Researcher: The target is an Fe-S oxidoreductase from Chlamydiota: MWFEKGVRFKCTECGKCCTGHPGYVHVNESEITAIAHFLGISEEDFLKRYTKFVEGGYSLRDTPPTYDCIFLKNKRCSIYEVRPHQCSSFPFWPRIMQSKSDWKSMEKECEGMNHPDGRLYSKEEILKHFK

The starting minibinder is: QPLRNFLNAEEEFKRYILSIFVDEVGLPTEENVKRFFIEKGIMPAPFSKEDLEMVKKIIELIREIQRERQ

Predicted starting complex, target first:
């Protein structure tokens, strides 16, 4: 794999991954339960207020025209402690890691990729994020 | 072309991802493969006619992995 020796990454808390493009932040049943509990609301209220149903399941809402995630507050995620796996595993997604060119394309959008002060993530650590 | 990009990935990478399917799902039906690729964030949906033909190729790769494990 092109990341055999690992990659360096550091989250700089820039907020760019939570805004700027329409997309799907998929949430599964256990994540729905955890987030609703964190917010102190029922799962039904959570689904109504904070998600949209798309082919393939529930996704967190965003706010046109910027397409900010509904949980983006002051450049930070207001549910950081209970982030969906998709958010907490960034940038170690199969779609990003499948080729070096996909990784390079994401560097344009995330300053934490190949960050010189970043922690080295091993191949094995990266592969664990795919499960 | 997310599924085309996946099919063009390195063999070691493809086999690792599809081995996760074998371990977590097992039965390579069209429905199961579609759901898996959505859940792993590889395919955003919806699936076009071309995507469904690539799903058939992916099913064959999964079955090859299953045969090797037997």
């Amino acid at each position: 794999m092109w990341f055999e020796k690992g990659v360096r990454f550091k989250c700089t808390e820039c907020g760019k991954c939570c805004t700027g493009h329409p997309g799907y932040v998929h949430v599964n049943e256990s994540e729905i339960t955890a987030i609703a509990h964190f917010l102190g609301i029922s799962e039904e209220d959570f689904l109504k207020r904070y998600t949209k149903f798309v082919e393939g399941g529930y996704s967190l809402r965003d706010t046109p025209p910027t397409y900010d995630c509904i949980f983006l507050k002051n450049k930070r995620c207001s549910i950081y402690e209970v982030r969906p796996h998709q958010c907490s595993s960034f940038p170690f997604w199969p779609r990003i890691m499948q080729s070096k060119s996909d990784w390079k394309s994401m560097e344009k959008e995330c300053e934490g990729m190949n960050h010189p002060d970043g922690r080295l993530y091993s191949k094995e650590e990266i592969l664990k994020h795919f499960k | 072309q997310p599924l085309r990009n996946f099919l063009n990935a390195e063999e070691e990478f493809k086999r690792y991802i599809l081995s996760i399917f074998v371990d977590e799902v097992g039965l390579p039906t069209e429905e199961n493969v579609k759901r898996f690729f959505i859940e792993k964030g590889i395919m955003p949906a919806p699936f076009s006619k071309e995507d469904l033909e690539m799903v058939k190729k992916i099913i064959e790769l999964i079955r090859e992995i299953q045969r090797e494990r037997q």

Modeller: Every structure and outcome here is a computed prediction, with no experimental confirmation.

Researcher: The first trial swaps binder Ala45 to Asp and Pro46 to Val. In this loop, only Ala45 touches the target, at Glu55.

Modeller: The pair is predicted to be neutral, so the starting design remains the incumbent. Asp45 still meets Glu55 despite their like charges, and Val46 finds no lasting partner.

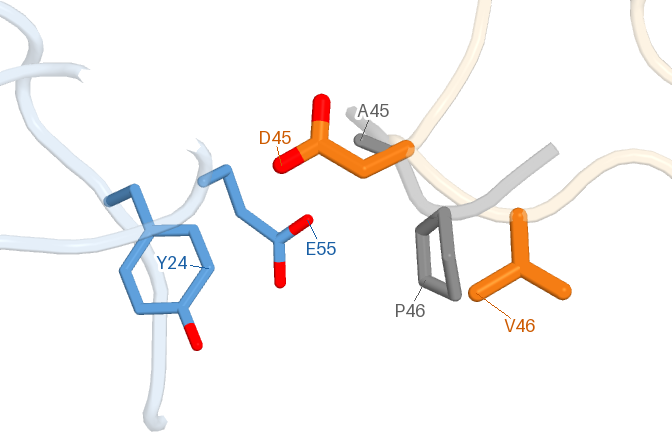
Binder Ala45 to Asp and Pro46 to Val, old side chains gray and new orange, with target Tyr24 and Glu55 in blue. Here and below, any dashes link polar atoms that lie close in one sampled model; only those that persist from model to model count as bonds in the text.

Researcher: What about binder Glu24 to Gln and Ile42 to Phe? Glu24, in helix 2, grazes target Lys131; loop residue Ile42 rests on target Pro94.

Modeller: The calculation has no preference. Gln24 stays peripheral, and Phe42 adds target Arg95 without evident benefit.

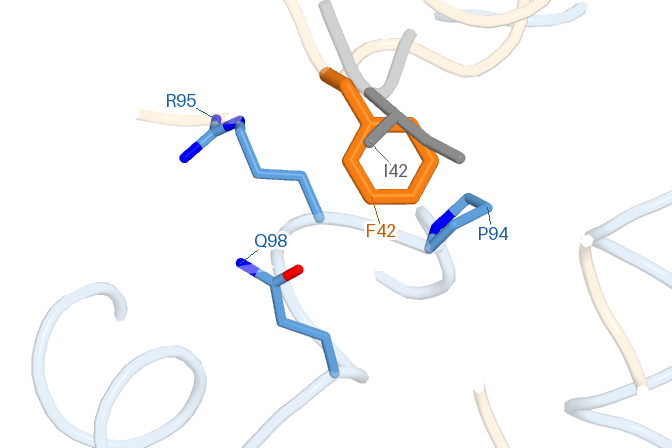
Binder Ile42 to Phe, with target Pro94 and Arg95.

Researcher: And binder Glu24 to Arg with Lys40 to Glu? From helix 3, Lys40 hydrogen-bonds to target Phe130's backbone.

Modeller: That is a predicted loss. Arg24 only brushes target Lys131, and Glu40 scarcely reaches target Pro94 and Phe130. Glutamate cannot replace lysine as a hydrogen-bond donor, which may contribute.

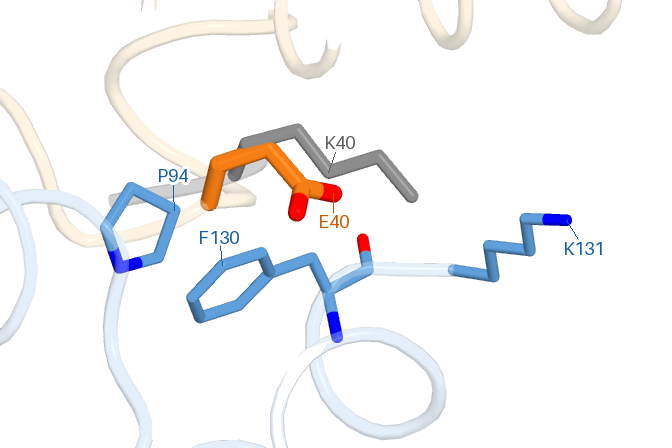
Binder Lys40 to Glu, with target Pro94, Phe130 and Lys131.

Researcher: Suppose the only swap is binder Glu24 to Asp, beside target Lys131.

Modeller: It ties with the incumbent by the score. The shorter side chain loses that glancing contact, which apparently matters little.

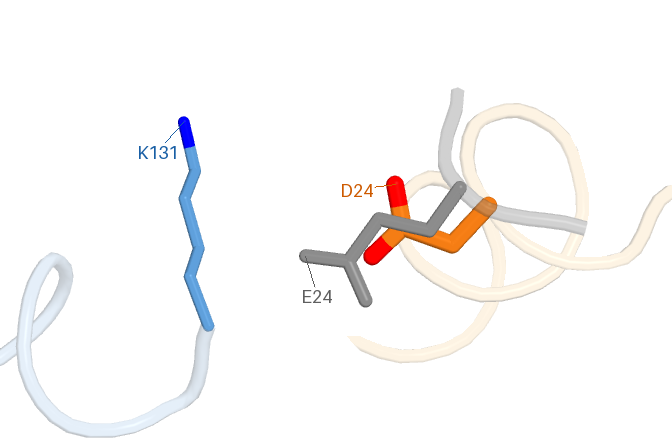
Binder Glu24 to Asp, with target Lys131.

Researcher: Next are binder Gly41 to Asp and Pro44 to Phe, both in the loop. Gly41 skims target Arg95; Pro44 has no steady partner.

Modeller: Together they are predicted to be neutral. Asp41 reaches target Gln86 and Trp93, and Phe44 lies against Arg95, so extra contact alone need not help.

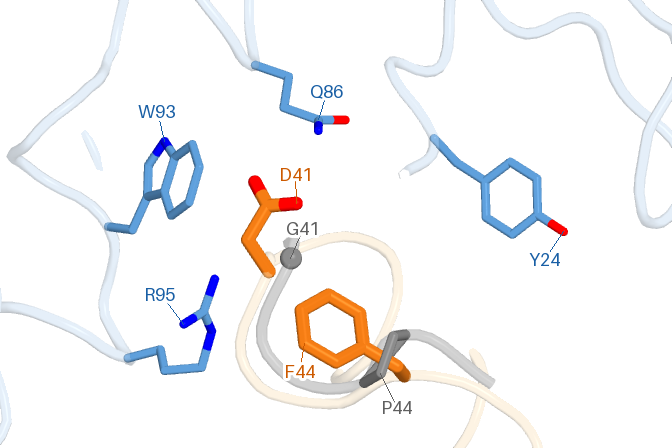
Binder Gly41 to Asp and Pro44 to Phe, with target Gln86, Trp93 and Arg95.

Researcher: What of binder Glu12 to Val and Tyr16 to Leu, in helix 2? Glu12 hydrogen-bonds to target Met1's backbone and salt-bridges target Lys123. Tyr16 covers target Met1, Leu127 and Phe130, hydrogen-bonding to Leu127's backbone.

Modeller: The predicted loss is large, and the binder cannot be placed reliably. Removing polar anchors and aromatic packing together may be responsible, but the swaps cannot be separated.

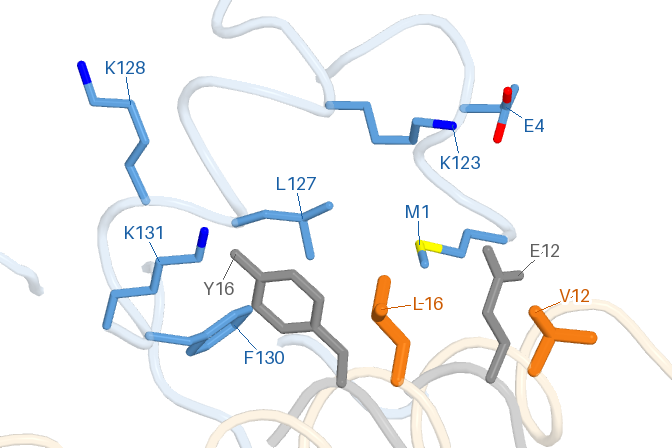
Binder Glu12 to Val and Tyr16 to Leu, with target Met1, Lys123, Leu127 and Phe130.

Researcher: In the same helix, take binder Phe13 to Pro and Ile17 to Arg. Phe13 nestles among target Met1, Phe3, Pro94, Met97, Gln98 and Phe130; Ile17 shares Pro94 and Phe130.

Modeller: The calculation strongly disfavors this, leaving the binding arrangement uncertain. Proline probably disturbs the helix, while arginine brings charge to a largely hydrophobic patch.

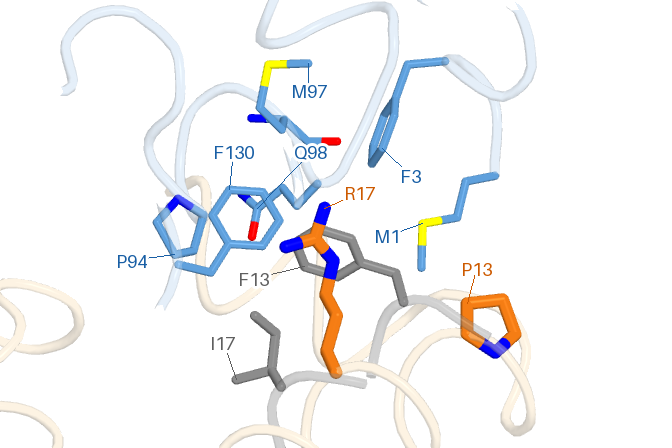
Binder Phe13 to Pro and Ile17 to Arg, overlaid on the earlier pose, with target Phe3, Pro94 and Phe130.

Researcher: How does binder Phe13 to Leu fare alone in that pocket?

Modeller: It is inferior by the score. Leucine keeps target Met1, Phe3, Gln98 and Phe130 but loses Pro94 and Met97. Though hydrophobic, it seems too small to span the pocket.

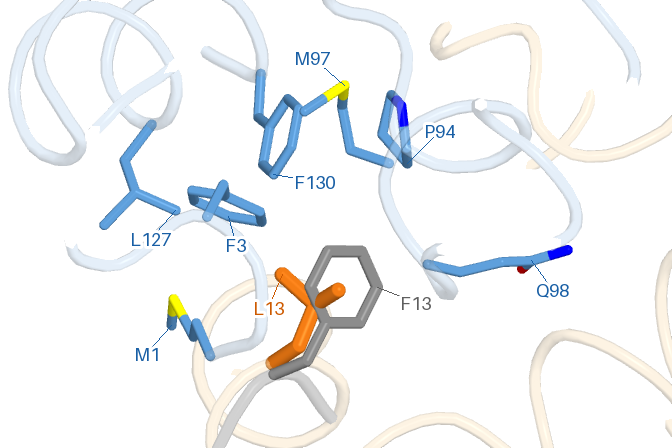
Binder Phe13 to Leu, with target Phe3, Pro94, Met97 and Phe130.

Researcher: And binder Ala45 to Pro, where alanine touches target Glu55?

Modeller: A predicted gain makes this the incumbent. Pro45 contacts target Tyr24, Val54 and Glu55. Binder helix 3 also engages: Lys34 salt-bridges Glu55, while Ile38 and Glu39 meet target Tyr24 and His26 respectively. Binder Glu10 loses its hydrogen bond to target Trp2. Proline's ring plausibly stiffens the loop while adding nonpolar surface.

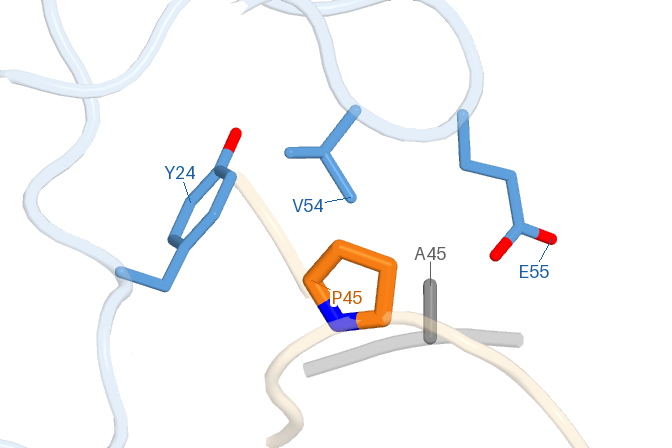
Binder Ala45 to Pro, with target Tyr24, Val54 and Glu55.

Researcher: The next trial swaps binder Ile20 to Val, where helix 2 leans on target Phe130 and Lys131.

Modeller: It is predicted to be neutral, so Ile20 stays. Valine retains only Lys131, but binder Lys40 now rests on Phe130, perhaps compensating.

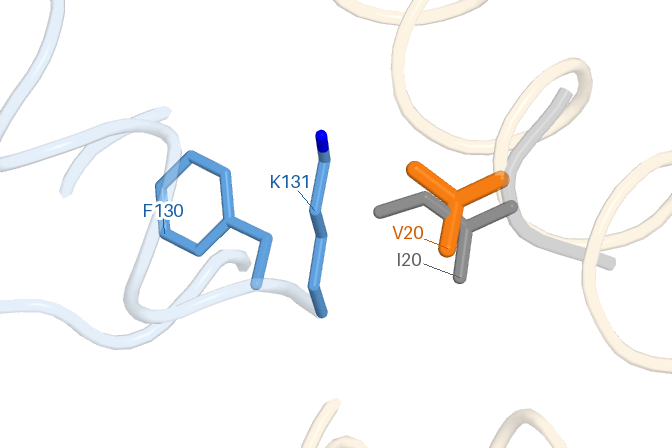
Binder Ile20 to Val, with target Phe130 and Lys131.

Researcher: What about binder Asn5 to Pro and Gly41 to Gln? Asn5, in helix 1, brushes target Gln98 and Asp102; Gly41 grazes target Arg95.

Modeller: The pair is superior by the score and carries forward. Pro5 only skims Gln98. Gln41 lies against target Gln86 and Trp93, with a backbone-to-backbone hydrogen bond to Arg95. Binder Leu3 gains target Arg95, Asp102 and Met106, although binder Glu12 loses its salt bridge. Better seating of either the loop or the N-terminus could explain it.

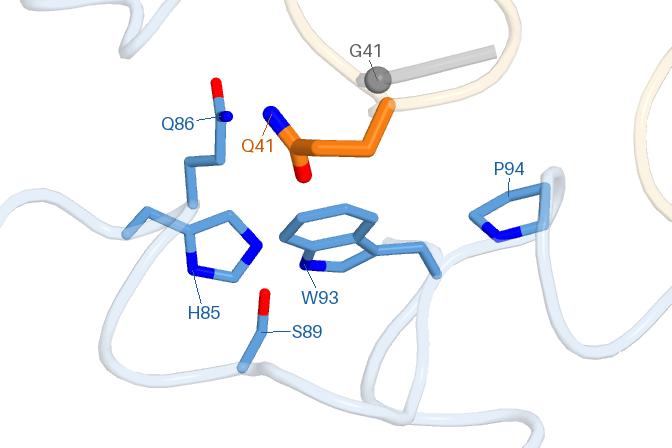
Binder Gly41 to Gln, with target Gln86 and Trp93.

Researcher: Consider binder Arg4 to Val, in helix 1. Arg4 touches target Asp102, and its backbone hydrogen-bonds to target Gln98 and Asp102.

Modeller: Neither gain nor loss is predicted, and the incumbent stands. Valine keeps those contacts and adds target Ser99. The bonds come from the backbone, which likely explains the tolerance.

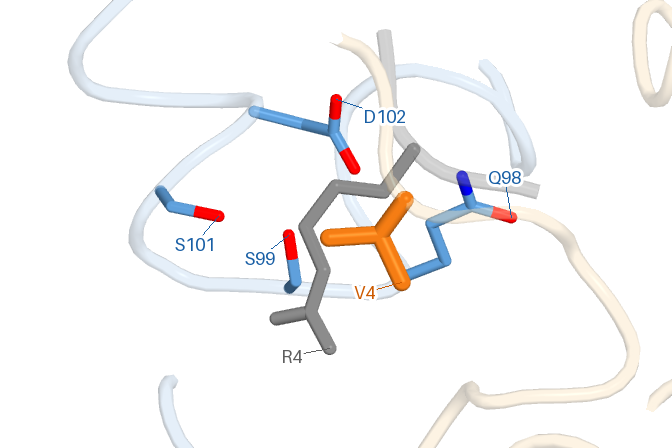
Binder Arg4 to Val, with target Gln98, Ser99 and Asp102.

Researcher: And binder Pro2 to Phe with Tyr16 to Ile? Pro2 makes no lasting contact; Tyr16 covers target Met1, Leu127 and Phe130.

Modeller: This is predicted to be beneficial and becomes the incumbent. Phe2 stays unengaged, while Ile16 keeps Met1 and Leu127. Binder Ala9 gains target Gln98 and binder Glu12 regains target Lys123, but binder Leu3 loses its packing. Helix 2 may settle better with a compact hydrophobe, though neither swap is isolated.

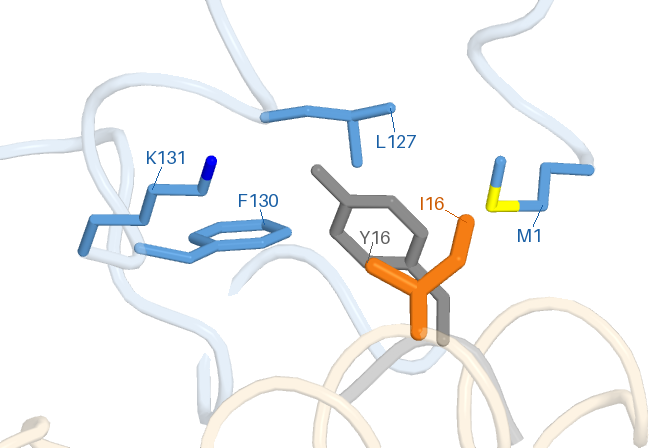
Binder Tyr16 to Ile, with target Met1, Leu127 and Phe130.

Researcher: Now take binder Phe13 to Thr and Lys34 to Arg. Phe13 fills its pocket, and Lys34 salt-bridges target Glu55.

Modeller: The result is far inferior by the score. Thr13 hardly reaches target Met1 and Gln98, Arg34 instead hydrogen-bonds to Glu55's backbone, and binder Glu12 loses its salt bridge. Given the leucine result, the vacated pocket is the likelier cause.

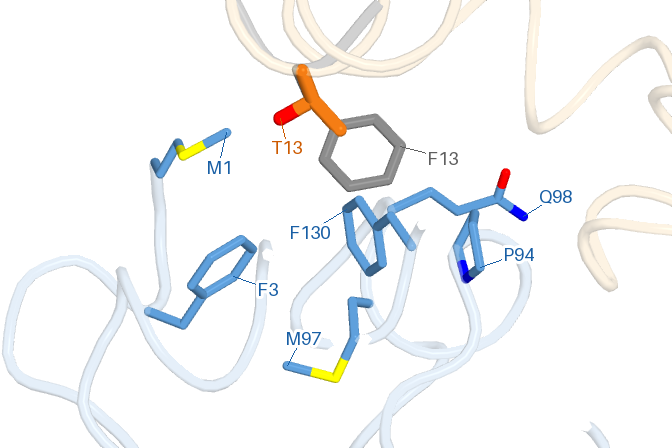
Binder Phe13 to Thr, with target Met1, Phe3, Gln98 and Phe130.

Researcher: What if binder Phe13 to Gln, in that pocket, accompanies Gln41 to Asn, beside target Gln86, Trp93 and Arg95?

Modeller: That is predicted to be strongly deleterious, and no dependable placement emerges. A polar amide probably substitutes poorly for the ring, though shortening residue 41 may contribute.

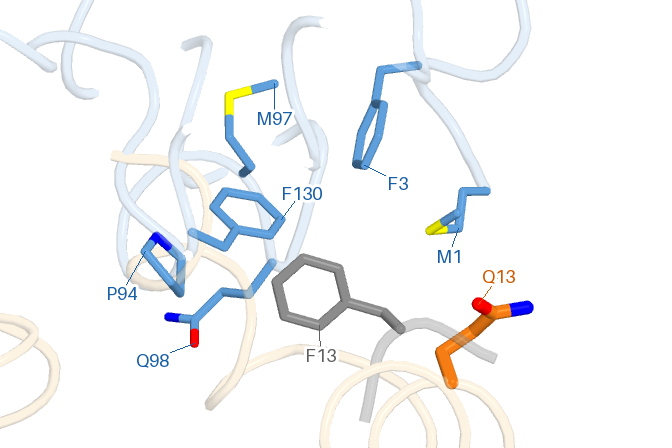
Binder Phe13 to Gln, overlaid on the earlier pose, with target Phe3, Met97 and Phe130.

Researcher: How about binder Ala9 to Phe and Ile38 to Val? Loop residue Ala9 touches target Gln98; Ile38 sits against target Tyr24 and His26.

Modeller: They bring a large predicted loss. Both keep their partners, so those contacts don't explain it. Binder Glu12 and Ile16 lose target Lys123 and Leu127 respectively, suggesting that helix 2 shifts.

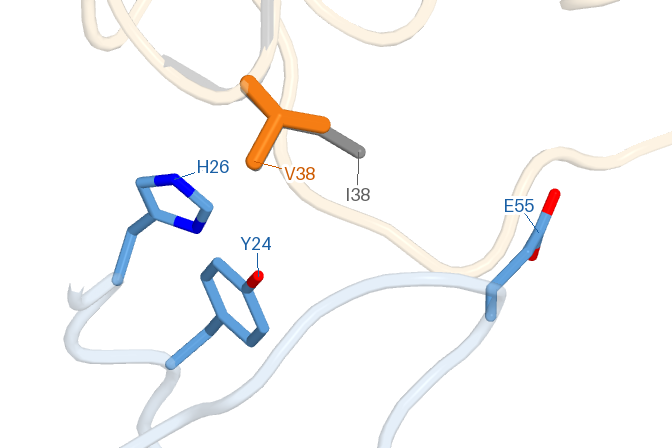
Binder Ile38 to Val, with target Tyr24 and His26.

Researcher: And the binder loop swaps Ile42 to Asp and Phe47 to His? Ile42 rests on target Pro94; Phe47's backbone hydrogen-bonds to target Glu55.

Modeller: They are heavily disfavored by the calculation. Asp42 trades Pro94 for target Trp93, a hydrogen bond to target Gln86 and a salt bridge with target Arg95. His47 disengages, and binder Ile38 loses target Tyr24. The new polar bonds may not repay the lost contacts and the cost of stripping water from aspartate.

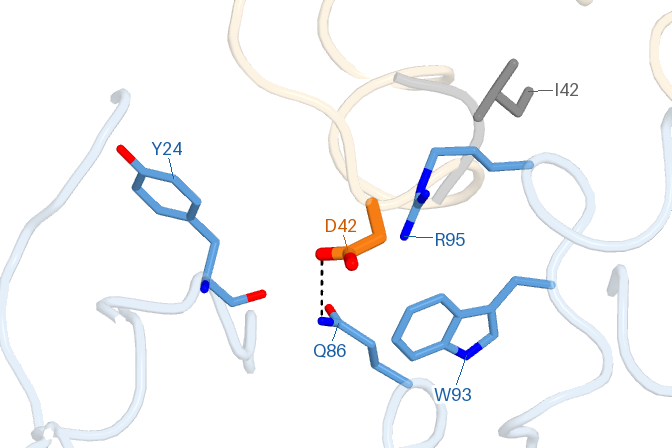
Binder Ile42 to Asp, the old binder overlaid on the new pose, with target Gln86, Trp93 and Arg95.

Researcher: What of binder Glu24 to Asp with Lys40 to Leu? Glu24 grazes target Lys131, whose backbone now accepts Lys40's hydrogen bond.

Modeller: The pair is predicted to be deleterious. Asp24 loses contact, Leu40 leans on target Phe130, and binder Ile20 leaves it. Asp24 alone is neutral in an earlier design, so suspicion falls on Leu40, which, like glutamate, lacks lysine's donor group.

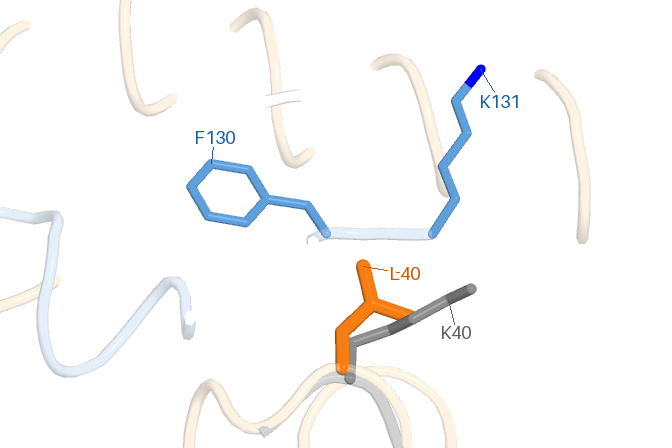
Binder Lys40 to Leu, with target Phe130 and Lys131.

Researcher: Which design is best overall?

Modeller: The incumbent with Pro2 to Phe, Asn5 to Pro, Tyr16 to Ile, Gly41 to Gln and Ala45 to Pro. It is far superior to the start by the score, with a confidently predicted interface: QFLRPFLNAEEEFKRIILSIFVDEVGLPTEENVKRFFIEKQIMPPPFSKEDLEMVKKIIELIREIQRERQ

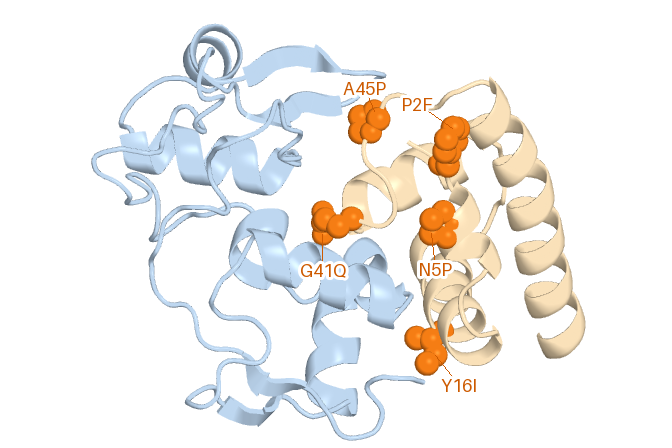
The final complex, target pale blue and binder pale orange, with side chains that differ from the start as orange spheres.

Researcher: What does this target want from a binder?

Modeller: The predictions favor a hydrophobic helix face centered on binder Phe13, with Ile16, Ile17 and Ile20 alongside, covering the patch around target Met1, Pro94, Leu127 and Phe130. They also favor a rigid binder Pro45 against target Tyr24, Val54 and Glu55, supported by nonpolar binder Ile38 and Ile42. The preferred design's polar anchors are binder Glu12 and Lys34 for salt bridges, Lys40 as a donor to the target backbone, and Gln41 beside target Gln86 and Trp93. Binder positions 4 and 24 look tolerant.

Above all, the predictions argue against smaller or polar replacements for binder Phe13. Paired swaps also suggest caution about removing binder Glu12 or Lys40, putting charge at 17 or 42, or enlarging 9 while trimming 38.